Designing an antibody Fv against nitrogen regulatory protein P-II

An exposed leucine on a helix sits at the heart of this site on nitrogen regulatory protein P-II, among hydrophobic neighbours and several acidic side chains. All structures and binding outcomes here are computed, not measured.

Target: MKKVEAIIRKSKFDDVKKALHAIDVNFFSYWDVTGVGNEKQGHVYRGISYSTSDIQRRLISIVISDEFLDLTVNAILEAAGTGNVGDGKIFVSEIQEAYRIRTRENGKAGIN

Starting design: VH: DVQLQESGPSLVKPSQTLSLTCSVTGDSITSNSWSWIRKFPGNRLEYMGFVSGEGNTYYNPSLKSRISITRDTSKNQYYLDLNSVTTEDTATYYCANFLTGYWGQGTLVTVSA VL: DIVLTQSPATLSVTPGNSVSLSCRASQSISKLLHWYQQKSHESPRLLIKYATTLLSGIPSRFSGSGSGTDFTLSINSVETEDFGMYFCQQLRGKPFTFGGGTKLEIK

Numbering is sequential along each chain. Binder residues are marked heavy or light, and the starting design is the current lead until a mutant beats it.

Mutant 1. With heavy S31G and light L91F, is predicted binding tightened or loosened? Result: Loosened greatly, by the look of it. In the current lead, the heavy S31 backbone in CDR-H1 hydrogen bonds to target K108, and light L91 in CDR-L3 rests on target L71. The mutant cannot be placed reliably. Either a floppier loop or a crowding ring could be responsible.

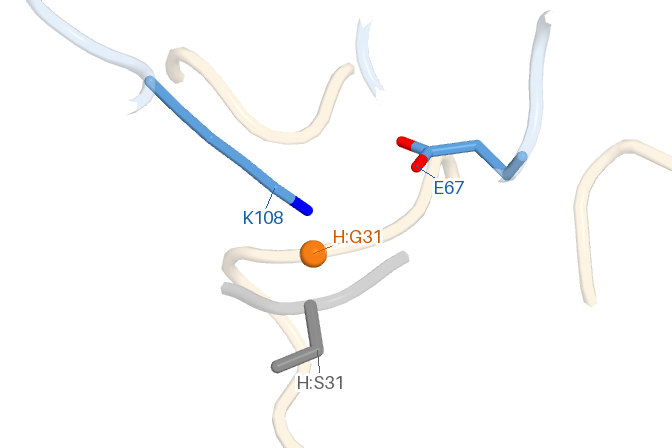
Heavy S31G near target E67 and K108, overlaid on the earlier pose, with the old side chain gray, the new residue orange and target residues blue. These views use one predicted model apiece and draw its polar contacts as dashes; the description keeps to bonds found in a majority of the models.

Mutant 2. Where is heavy S33I predicted to land relative to the current lead? Result: Far below it. This CDR-H1 serine hydrogen bonds to target E67 through both backbone and side chain. Isoleucine yields no dependable complex, probably because it puts nonpolar bulk where a hydroxyl meets a carboxylate.

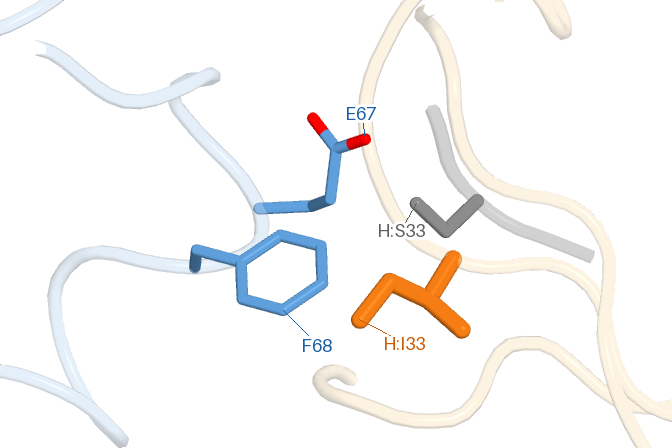
Heavy S33I on the earlier pose, beside target E67 and F68.

Mutant 3. Is modelled binding preserved, improved or reduced following heavy F50Y? Result: Sharply reduced. The CDR-H2 phenylalanine lies against target D24 and F68, whereas tyrosine leaves the binding arrangement uncertain. There may be no room for even an added hydroxyl.

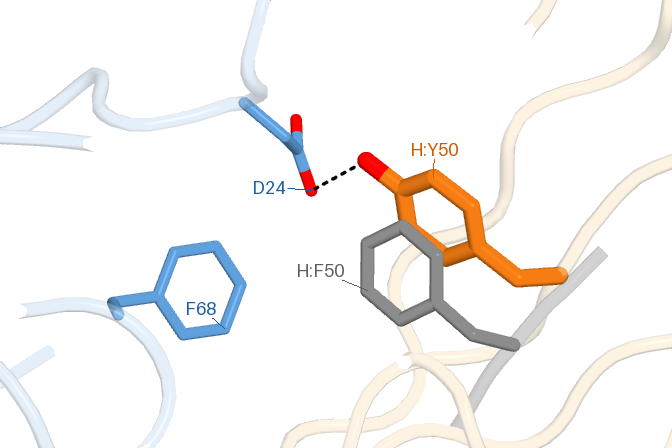
Heavy F50Y beside target D24 and F68.

Mutant 4. Are light G93F and F96W expected to hold the target more firmly than the current lead does? Result: No, far less firmly. In CDR-L3, light G93 grazes target A22 and light F96 sits against target I23. No trustworthy fit emerges for the mutant. Both mutations add bulk, and either might crowd the loop.

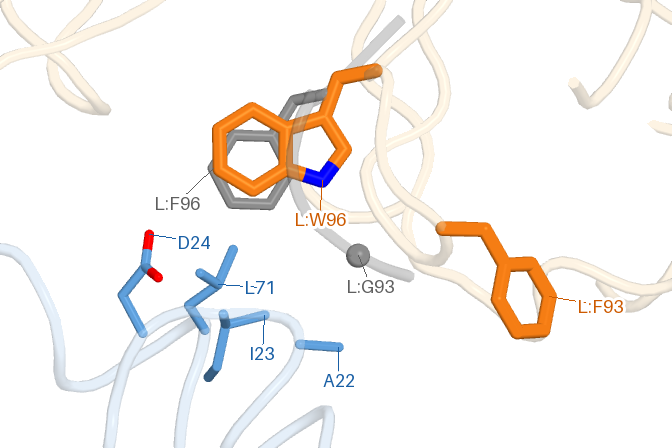
Light G93F and F96W near target A22, I23, D24 and L71.

Mutant 5. Is heavy N32S with heavy F50L a predicted upgrade? Result: No, a large downgrade. Heavy N32 only brushes target E67 and K108, while heavy F50 leans on target D24 and F68. The mutant's placement is unresolved. Losing the flat ring is a plausible cause, but the pairing prevents assigning blame.

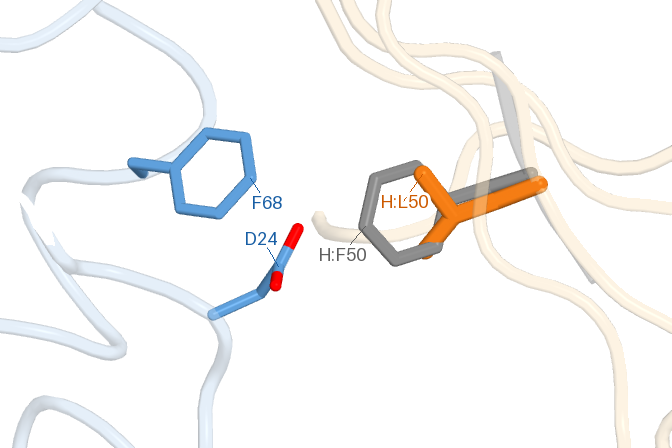
Heavy F50L on the earlier pose, beside target D24 and F68.

Mutant 6. What does light L32K do to computed affinity? Result: Lowers it steeply. The CDR-L1 leucine nestles against target N74, and lysine gives no convincing complex. Despite the acidic surface nearby, this spot may be too enclosed for a charge.

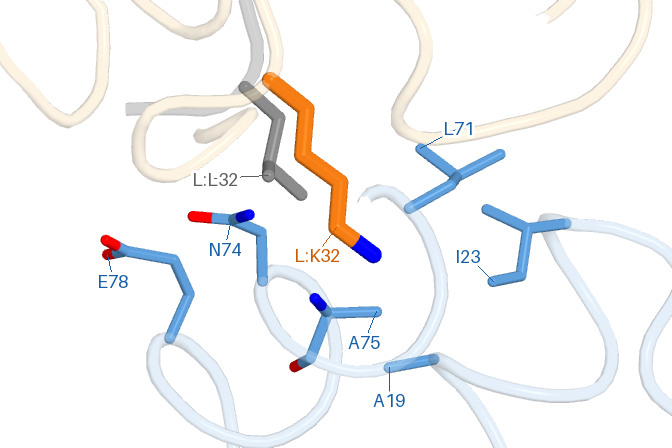
Light L32K on the earlier pose, near target L71, N74, A75 and E78.

Mutant 7. With light S30T, is predicted binding tightened or loosened? Result: Seemingly neither. Both small hydroxyl residues contact target E78 from CDR-L1. Elsewhere, hydrogen bonds form from the heavy G53 backbone to target E67 and from light Y50 to target D70, while that from heavy S31 to target K108 disappears. The mutation is not adopted here.

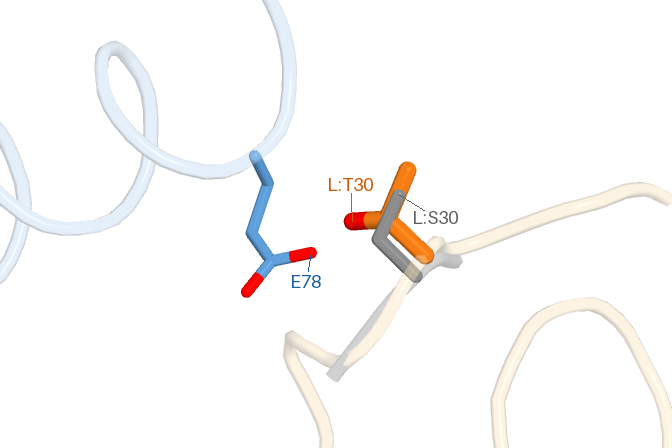
Light S30T beside target E78.

Mutant 8. Where does heavy F50H with light Y50Q land in the predictions, relative to the current lead? Result: Far below it. Heavy F50 covers target D24 and F68, and light Y50 in CDR-L2 covers target D70 and L71. The smaller, more polar replacements produce no clear binding mode, perhaps through lost packing at either position.

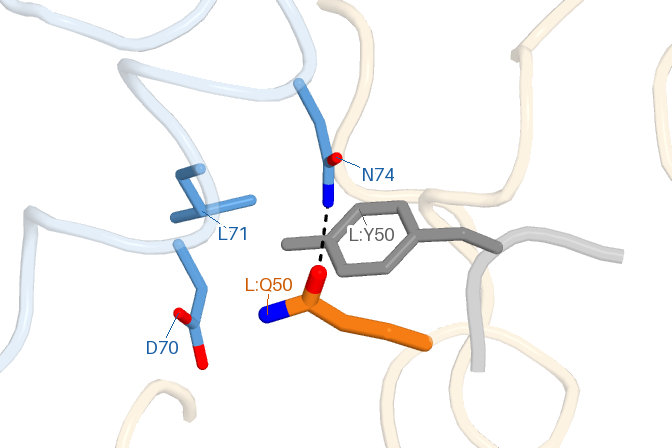
Light Y50Q beside target D70, L71 and N74.

Mutant 9. Is computed binding preserved, improved or reduced following heavy Y58F? Result: Preserved. The CDR-H2 tyrosine only skims target D24, and phenylalanine makes no lasting contact, so the hydroxyl seems dispensable. The current lead stays.

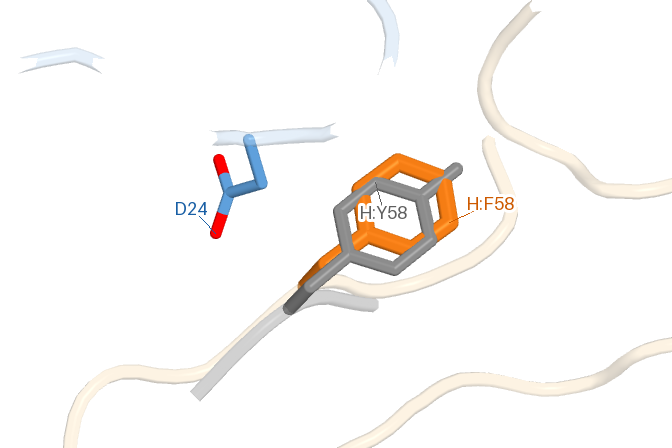
Heavy Y58F near target D24.

Mutant 10. Do heavy S33Y and light K31Y leave the target more firmly bound in the model? Result: No, much less firmly. Heavy S33 hydrogen bonds to target E67, whereas light K31 has no consistent target partner. The mutant docks unreliably. That fits mutant 2's hint that bulk is unwelcome at heavy position 33, though the light mutation may contribute.

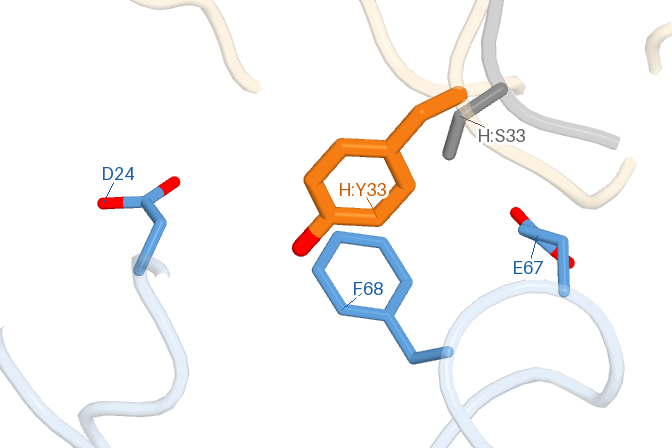
Heavy S33Y on the earlier pose, near target D24, E67 and F68.

Mutant 11. Is heavy S52R a predicted upgrade? Result: Yes, a large one. The CDR-H2 serine has no regular contact with the target. Arginine forms a salt bridge with target D24, hydrogen bonds to its backbone and lies against target F68. Its length and positive tip seem to suit an acid beside a ring. Heavy E54 also gains contact with target A109 and a hydrogen bond to target N112. This mutant becomes the current lead.

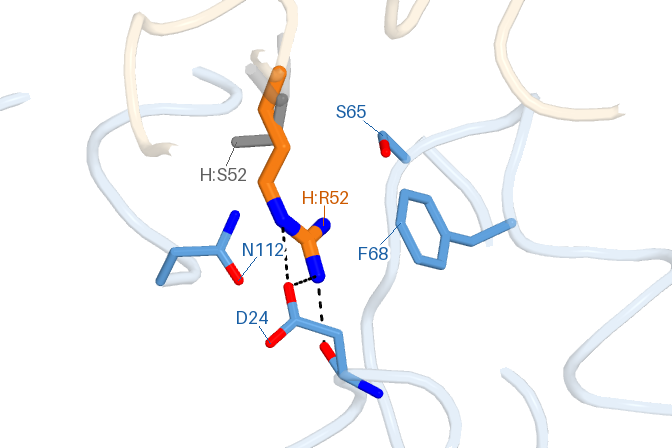
Heavy S52R near target D24, S65, F68 and N112.

Mutant 12. What does heavy F98Q do to predicted affinity? Result: Lowers it greatly. The CDR-H3 ring presses against target E67, F68 and L71. With glutamine no credible complex emerges, probably because an amide covers this largely hydrophobic patch poorly.

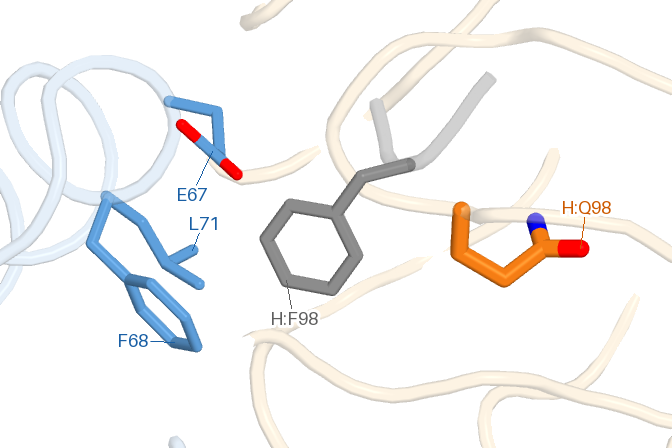
Heavy F98Q beside target E67, F68 and L71.

Mutant 13. Where is heavy T30D with heavy S31R expected to land against the current lead? Result: Far below it. The heavy T30 backbone hydrogen bonds to target K108, and heavy S31 now only grazes target E67 and K108. The mutant's position is uncertain, and these contacts do not explain the drop.

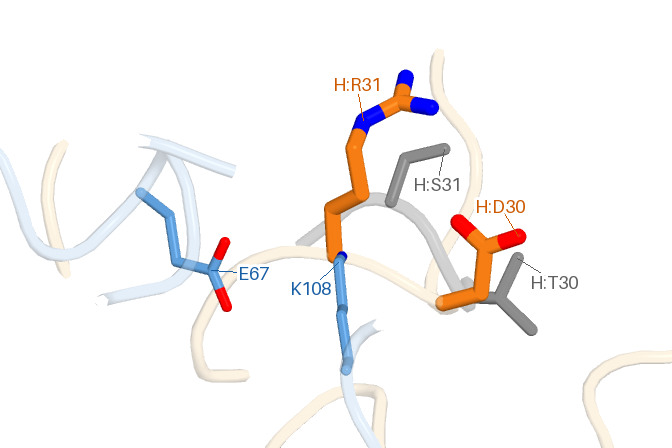
Heavy T30D and S31R on the earlier pose, near target E67 and K108.

Mutant 14. Is modelled binding preserved, improved or reduced following light S30T and K94L? Result: Improved. Light T30 touches target E78 as serine does. In CDR-L3, light L94 gives up lysine's salt bridge to target D24 but still rests against it, keeps the backbone hydrogen bond with target A22 and reaches target I23. Light R92 newly meets target A19, and light F96 meets target L71. Since light S30T alone is neutral in the starting design, leucine's hydrophobic packing is the likelier cause, with heavy R52 already pairing with target D24. Both mutations join the current lead.

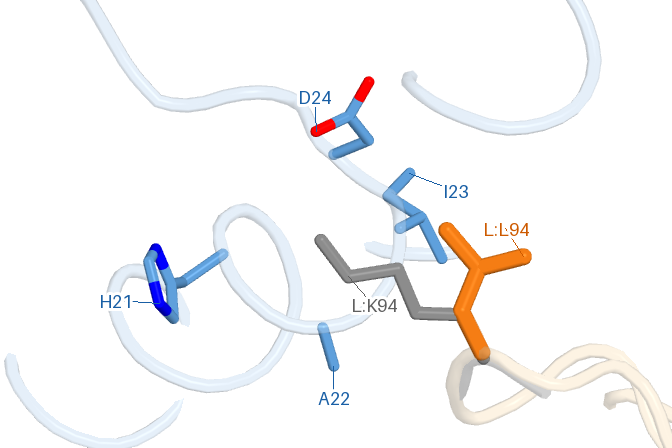
Light K94L near target H21, A22, I23 and D24.

Mutant 15. Is light F96M expected to grip the target more firmly than the current lead does? Result: No, far less firmly. The phenylalanine spans target I23 and L71, while methionine leaves the fit in doubt. As the tryptophan in mutant 4 also accompanies a loss, shape may matter beyond hydrophobicity.

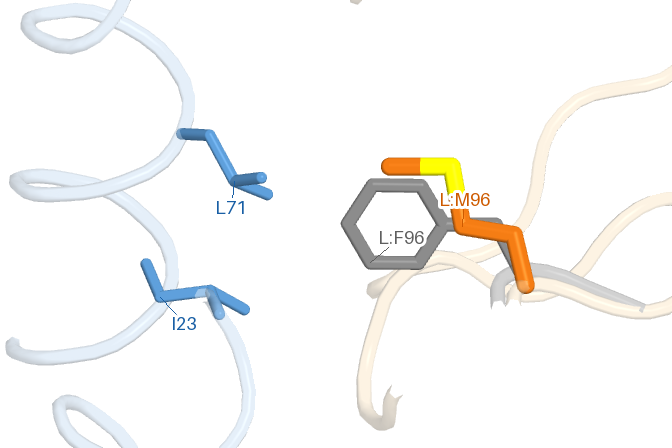
Light F96M on the earlier pose, beside target I23 and L71.

Mutant 16. Is heavy S31W with heavy R52F a predicted upgrade? Result: No, a severe downgrade. Heavy S31 skims target E67 and K108, and heavy R52 engages target D24 and F68. The mutant has no well-defined placement. Phenylalanine cannot supply arginine's salt bridge or hydrogen bond, though tryptophan's bulk could also hurt.

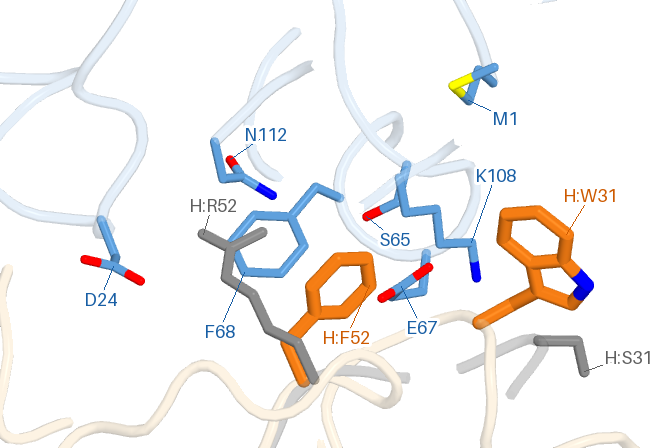
Heavy S31W and R52F on the earlier pose, near target D24, E67, F68 and K108.

The best design overall is mutant 14, carrying heavy S52R, light S30T and light K94L. It is predicted to bind far better than the start, with a confidently modelled interface.

Final design: VH: DVQLQESGPSLVKPSQTLSLTCSVTGDSITSNSWSWIRKFPGNRLEYMGFVRGEGNTYYNPSLKSRISITRDTSKNQYYLDLNSVTTEDTATYYCANFLTGYWGQGTLVTVSA VL: DIVLTQSPATLSVTPGNSVSLSCRASQSITKLLHWYQQKSHESPRLLIKYATTLLSGIPSRFSGSGSGTDFTLSINSVETEDFGMYFCQQLRGLPFTFGGGTKLEIK

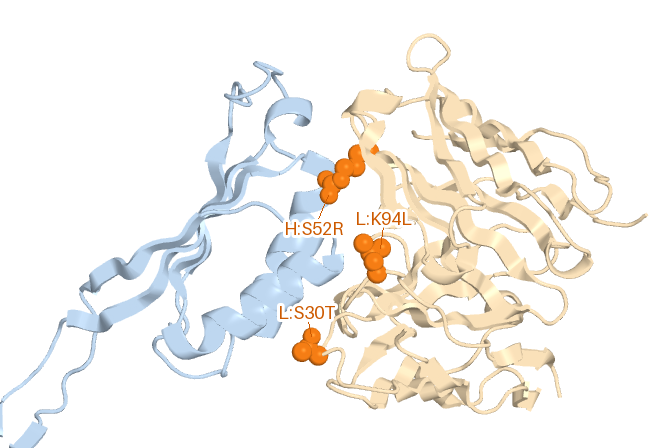
The final complex, with the target pale blue, the binder pale orange and side chains that differ from the start as orange spheres.

The predictions favor covering target I23, F68 and L71 with closely fitting hydrophobic residues, especially phenylalanines at heavy 50, heavy 98 and light 96. Light Y50 and L91 also line this patch, though neither is tested alone. Leucine is favored at light 32, against target N74, and probably at light 94, beside target I23.

Among the acidic residues, the predictions favor a small serine at heavy 33 to hydrogen bond with target E67 and a long arginine at heavy 52 to pair with target D24. They disfavor bulk at heavy 33, lysine at light 32 and the tested replacements of the central phenylalanines, even one as modest as tyrosine at heavy 50.